Engineer: Which surface of the target, a DUF1840 domain-containing protein from an unclassified Halothiobacillus, does this nanobody cover?

Analyst: It spans an exposed strand, the helices on either side and the C-terminal tail. All structures and binding effects here are computed, and only experiments could confirm them.

Engineer: I number each chain sequentially, without an antibody scheme.

Target: MRQSKKPKLCSGNDFYRSVSMLITFSSKAYANISMHQADAFHLLSLMGLPPERSGSLLAAEVPAVLNRLKAAIDAAPAQSPPAGDDAFVSAKTRAAPLMDALAAAVNANCNVTWTEATILD

Starting binder: EVQLLESGGGLVQPGGSLRLSCAASGRPLSDYTTAWFRQAPGKERELVSEIDRGGNIKYADSVKGRFTISRDNSKNTLYLQMNSLKPEDTAVYYCNALLKYFGVYIQYWGQGTLVTVSS

Predicted starting complex, target first:
Amino acid sequence: MRQSKKPKLCSGNDFYRSVSMLITFSSKAYANISMHQADAFHLLSLMGLPPERSGSLLAAEVPAVLNRLKAAIDAAPAQSPPAGDDAFVSAKTRAAPLMDALAAAVNANCNVTWTEATILD
Amino acid sequence: EVQLLESGGGLVQPGGSLRLSCAASGRPLSDYTTAWFRQAPGKERELVSEIDRGGNIKYADSVKGRFTISRDNSKNTLYLQMNSLKPEDTAVYYCNALLKYFGVYIQYWGQGTLVTVSS
């Protein structure tokens, strides 16, 4: 009987495991918000921030950042392509969870951080 | 938003049983993939069991056959029945709800409930 050495299989639900490419925004005021790096970098640029895999905002900085994001979203095209499924999503809809998280941080006067992280973090 | 509150932890002897509950408010648990995690002192948090929106269930190898996850959507509550408990099951157990929203993952945690398995 032949034995082969295999790497330990990292099995589990994809919802709770990620290999890479997720950026997680965290604060004490809200649920963790994770998204693929490309989406995170896009939102960071709309917030007027460098598109980096990690960073932080002091509580005092969050109101201005939220206002910049709101302004950028309000300036986005309002018309969606003809609907077929949820693959066509307005910029406001895609940004809404992060805007909610930033608003909560403003209300609670909390710092906001982001890192490259798995869903498990 | 959903808020999660765990209960049912306590001190139990090896071989005993406990049933953990995670009562949810604000939104139906049926909207989420739901799970139990645990964190023993000095160890990383680990997935114990999950039930996705379609009802598919998975268990960590270390608990398979001893633990049973269930979700009662009418009571908006997630359960973990823990049987044949061992000292290595000692941990803070956390309820978790995960929503995927147009490529964004929103993850909610409960405060945790302590389970101690000791002679």

The start is our working design. Binder Thr34, in CDR1, only grazes target Tyr16. Is Thr34Glu a predicted upgrade?

Analyst: No, it's a sideways move. The glutamate finds no stable partner, the pose shifts, and binder Tyr105 leaves target Leu22. Position 34 seems to contribute little directly.

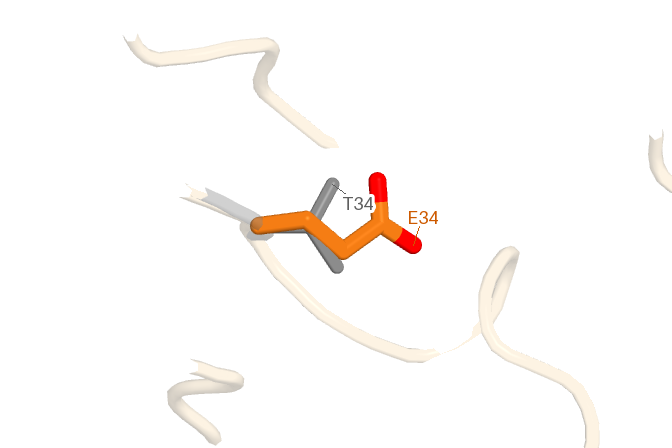
Thr34Glu, with no target residue near enough to draw; close-ups show old side chains in gray, new ones in orange and target residues in blue. These views use one predicted model apiece and draw its polar contacts as dashes; only those that persist from model to model count as bonds in the text.

Engineer: Gly103, in CDR3, brushes target Ser34, Met35, His36, Asp39 and Arg94. True or false: Gly103Ile and the working design should bind about equally?

Analyst: True, in the model. Isoleucine rests against target Asp39 and Arg94, and binder Val104 reaches target Ile33. But in the shifted pose, binder Tyr101 loses target Thr93 and binder Ile106 loses target Ile33 and Pro97, so gains and losses may cancel.

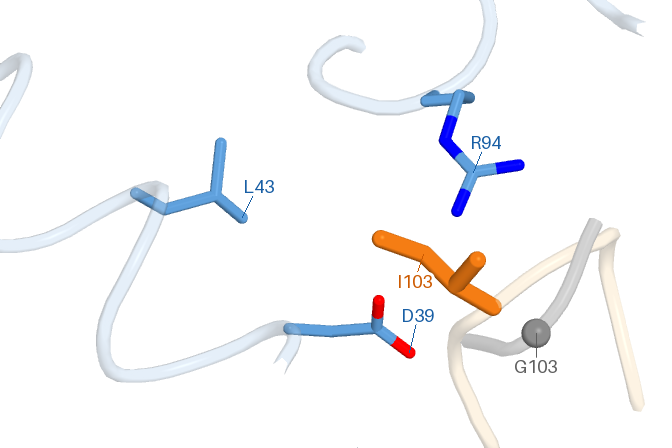
Gly103Ile with target Asp39, Leu43 and Arg94.

Engineer: Also in CDR3, Leu98 lies against target Phe15, Tyr16 and Ile119, and Tyr108 against target Ala31. Do Leu98Phe and Tyr108Asp together strengthen or weaken the modelled complex?

Analyst: They weaken it, leaving no reliable pose. Phenylalanine may crowd the interface, or aspartate may cover the alanine poorly; this trial can't separate them.

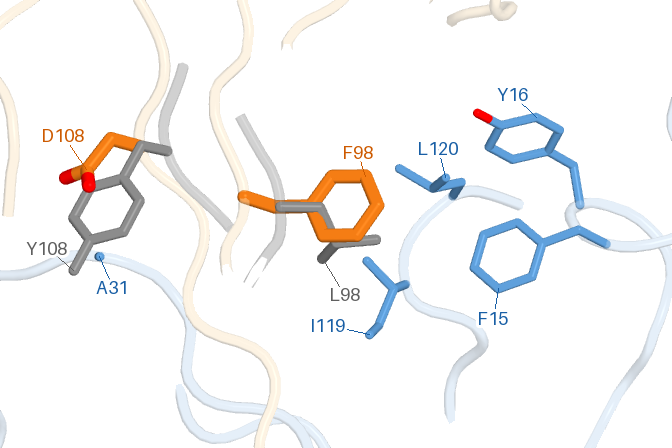
Leu98Phe and Tyr108Asp with target Phe15, Tyr16, Ala31 and Ile119.

Engineer: Phe102, in CDR3, contacts target Asp86, Val89 and Thr93, with a backbone hydrogen bond to target Arg94. Is Phe102Leu expected to disrupt association?

Analyst: Yes, it is, and the binder's placement becomes uncertain. Leucine is still hydrophobic, so this patch may need a broad, flat ring.

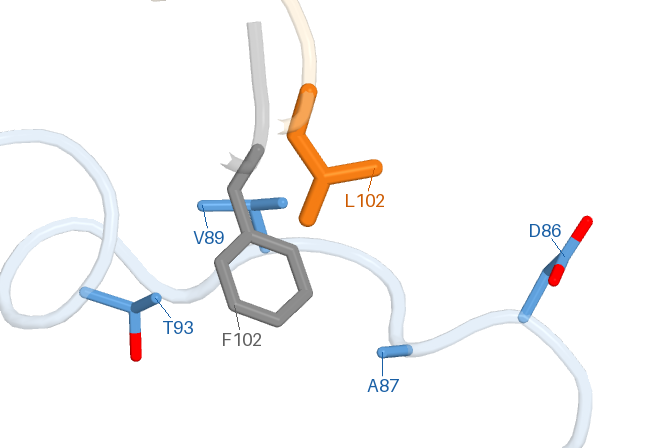
Phe102Leu with target Asp86, Val89 and Thr93.

Engineer: Asp52, in CDR2, skims target Asn13. Does pairing Asp52Gly with Phe102Asp, at that same ring, improve predicted binding, or is it a liability?

Analyst: It's a liability, with no trustworthy pose. Replacing the ring with a negative charge near target Asp86 is a plausible cause, though neither edit is isolated.

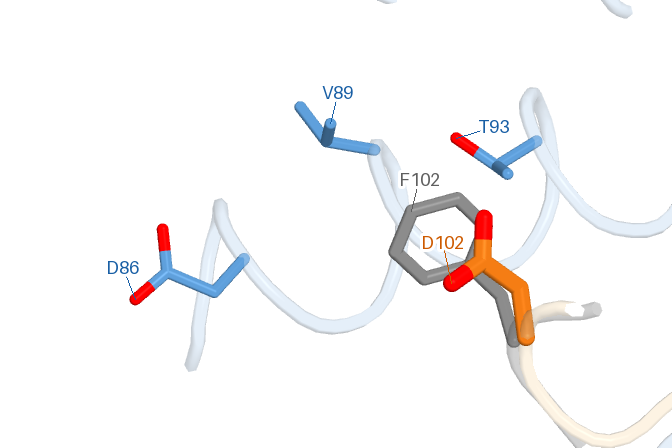
Phe102Asp with target Asp86, Val89 and Thr93.

Engineer: Now Asp52Gly comes with Gly103Ser, both at lightly touching positions. Is that an upgrade?

Analyst: Yes, it's a predicted upgrade, and both edits enter the working design. The pose shifts, Gly52 has no lasting contact, and Ser103 only brushes target Ser34, Met35, Asp39 and Arg94. Those contacts don't explain the gain, and neither edit can take the credit alone.

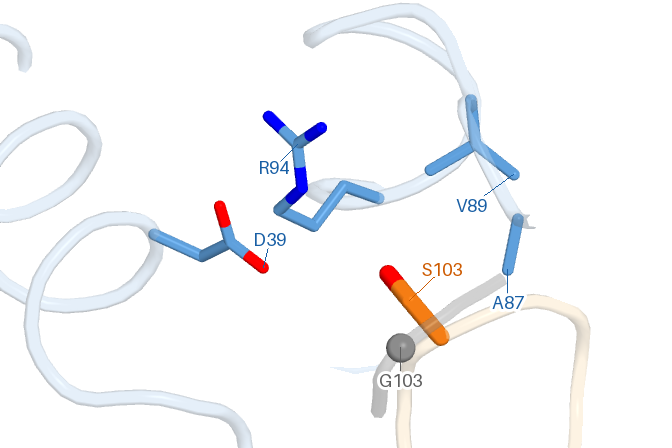
Gly103Ser with target Asp39, Val89 and Arg94.

Engineer: In CDR3, Tyr101 covers target Thr93 and Pro97. Tyr105 lies against target Leu22, Ser34 and Ile119, pairing backbones with that serine. True or false: with Tyr101Phe and Tyr105His, modelled binding stays about equal?

Analyst: False; the variant is predicted to bind far worse, without a dependable pose. Smaller, more polar histidine may suit the leucine and isoleucine poorly, but the hydroxyl lost at 101 could also matter.

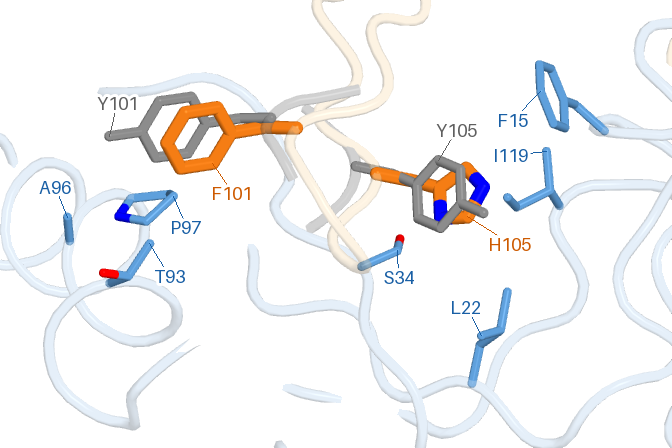
Tyr101Phe and Tyr105His with target Leu22, Ser34, Thr93, Pro97 and Ile119.

Engineer: Ile106, in CDR3, nestles against target Ile33 and Pro97. Does Ile106Asn strengthen or weaken the complex?

Analyst: It weakens it greatly in the prediction, and no clear pose emerges. A polar amide probably pays to shed water between these nonpolar residues and gets little back.

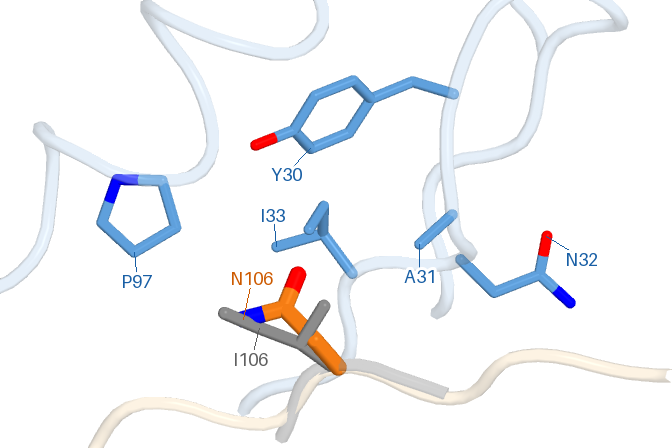
Ile106Asn, laid onto the earlier pose, with target Ala31, Ile33 and Pro97.

Engineer: Gln107, in CDR3, pairs backbones with target Asn32, touches target Ile119 and hydrogen-bonds to its backbone. Does Gln107Glu disrupt association?

Analyst: No, computed association is about the same, so Gln107 stays. Glutamate keeps the backbone pairing but loses target Ile119. In the shifted pose, binder Ser103 gains a hydrogen bond to target Arg94, which may compensate.

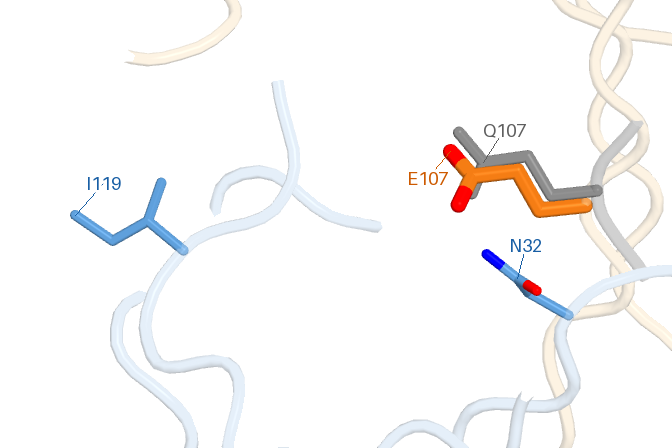
Gln107Glu with target Asn32 and Ile119.

Engineer: In the working design, Leu98 now just grazes target Ile119. Does Leu98Gly improve binding, or is it a liability?

Analyst: It improves predicted binding and is carried forward. Glycine only skims target Phe15 and Tyr16, but the pose shifts, and binder Thr33 and Gln107 settle against that phenylalanine. Removing bulk probably makes room for the target's ring.

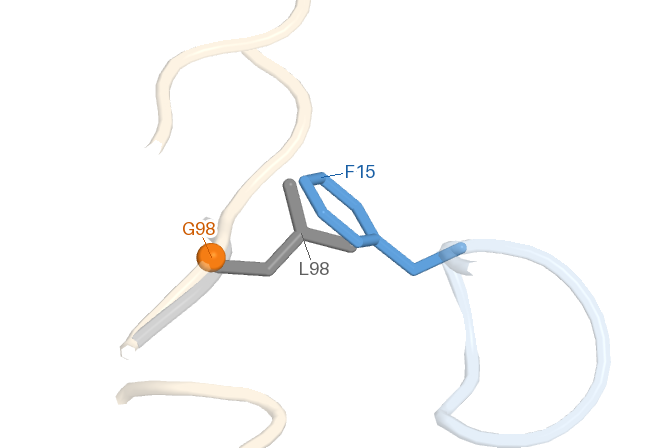
Leu98Gly, with the old binder laid onto the new pose, beside target Phe15.

Engineer: Glu50, in CDR2, leans on target Tyr16 and forms a salt bridge with target Arg17. Is Glu50Asp an upgrade?

Analyst: Yes, a modelled upgrade, and it joins the working design. Aspartate keeps both interactions and hydrogen-bonds to target Asn13. Binder Lys58 also reaches that asparagine, and binder Asn96 adds a backbone hydrogen bond to target Tyr16. The shorter acid seems to fit this helix more snugly without sacrificing the charge pair.

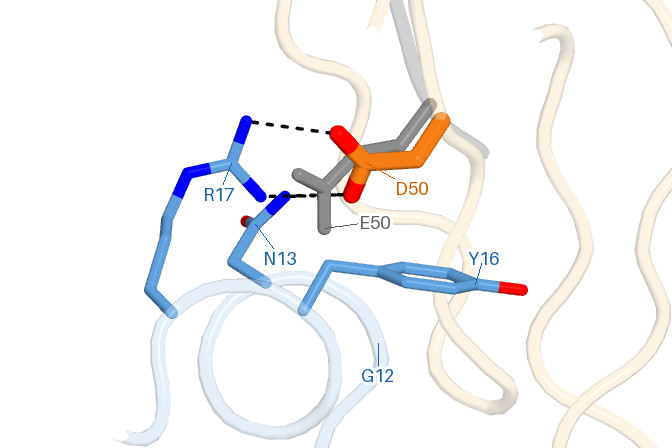
Glu50Asp with target Asn13, Tyr16 and Arg17.

Engineer: Phe102 now sits on target Val89 and Thr93. True or false: Phe102Trp should bind about as well as the working design?

Analyst: True, by prediction, so phenylalanine stays. Tryptophan covers the same residues, suggesting that an aromatic face matters and extra size adds little.

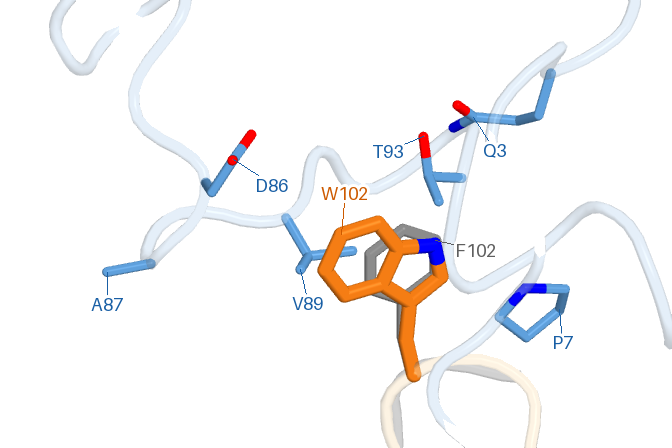
Phe102Trp with target Asp86, Val89 and Thr93.

Engineer: Leu99, in CDR3, has only a glancing contact with target Phe15. Does Leu99Val strengthen or weaken the complex?

Analyst: It's expected to do neither, and isn't kept. Valine's contact is just as light, so this side chain probably contributes little.

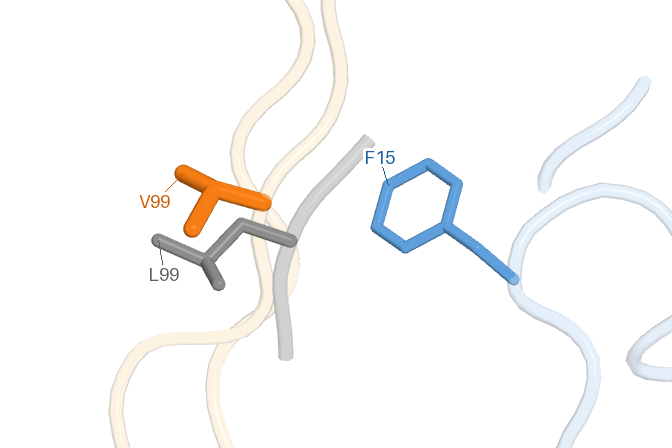
Leu99Val with target Phe15.

Engineer: Gln107 now leans on target Phe15 while keeping its hydrogen bonds to target Asn32 and Ile119. Does Gln107Glu disrupt association in this setting?

Analyst: Yes, predicted association is severely disrupted. Glutamate retains target Phe15 and Asn32 but cannot donate a hydrogen bond to the Ile119 backbone. Binder Arg45, in the framework, also loses its bond to the backbone of target Asp121. Losing the Ile119 bond was tolerated earlier, so perhaps this pose depends more on holding the acidic tail.

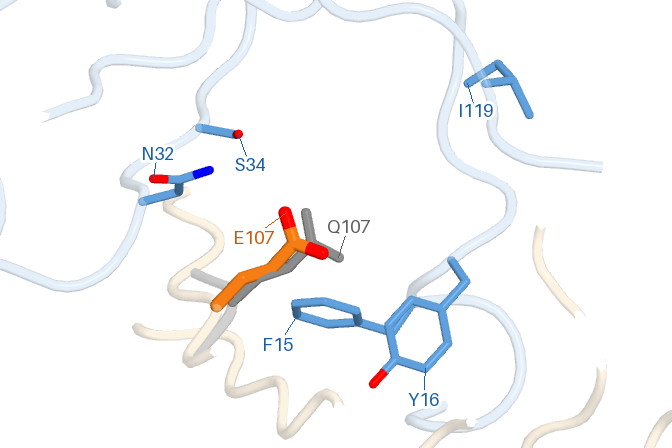
Gln107Glu with target Phe15, Asn32 and Ile119.

Engineer: Ile106 still touches target Ile33 and Pro97. Does Ile106Asn improve binding here, or is it a liability?

Analyst: It's a large computed liability, again with no credible pose. The apparent need for a nonpolar side chain holds in both settings.

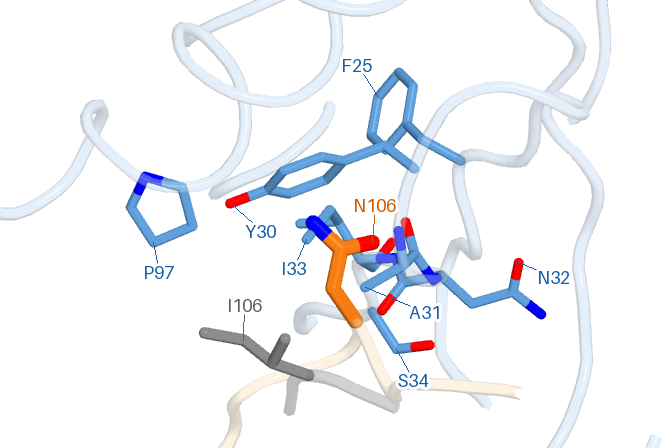
Ile106Asn, laid onto the earlier pose, with target Tyr30, Ile33 and Pro97.

Engineer: Ser103 now hydrogen-bonds to target Asp39, and Gln107 still holds target Phe15, Asn32 and Ile119. Is Ser103Gly with Gln107Glu an upgrade?

Analyst: No, it's a steep predicted downgrade. Glycine gives up the bond to target Asp39. Glutamate touches target Phe15 and Ile119 and keeps its backbone pairing, but the hydrogen bonds to the tail, its own and binder Arg45's, disappear again. Gln107Glu alone also fares far worse, so the serine's share is unclear.

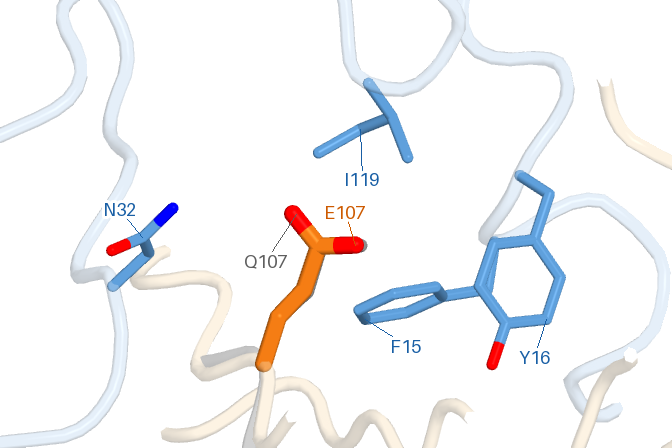
Gln107Glu with target Phe15, Tyr16, Asn32 and Ile119.

Engineer: Which design comes out best overall?

Analyst: The one carrying Glu50Asp, Asp52Gly, Leu98Gly and Gly103Ser. It is predicted to bind far better than the start, with a confidently modelled interface.

Final binder: EVQLLESGGGLVQPGGSLRLSCAASGRPLSDYTTAWFRQAPGKERELVSDIGRGGNIKYADSVKGRFTISRDNSKNTLYLQMNSLKPEDTAVYYCNAGLKYFSVYIQYWGQGTLVTVSS

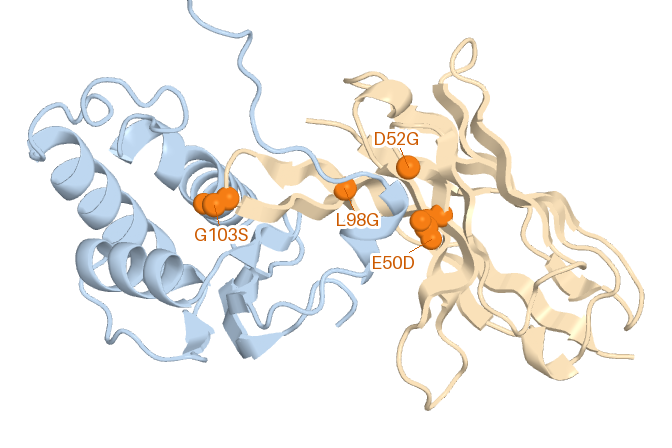
The final complex, with the target pale blue, the binder pale orange and side chains that differ from the start as orange spheres.

Engineer: What does this target want from a binder?

Analyst: The predictions favor a CDR3 that pairs backbones with target Asn32 and Ser34 and covers the nearby nonpolar surface. That means tyrosines at binder positions 101 and 105, an aromatic ring at 102 over target Val89 and Thr93, and hydrophobic isoleucine at 106 against target Ile33 and Pro97.

Around target Tyr16, binder Thr33, Ala35, Phe37 and Asn96 supply the contacts. The models prefer a short acid at binder position 50 for target Asn13 and Arg17, and glycine at 98 beside target Phe15. Binder Gly52 and Ser103 are supported only as a pair, while binder Gln107 and Arg45 donate hydrogen bonds to the target's tail.

On these predictions, avoid losing the ring at 102, putting a polar amide at 106, or placing an acid at 107 once the tail is held this way.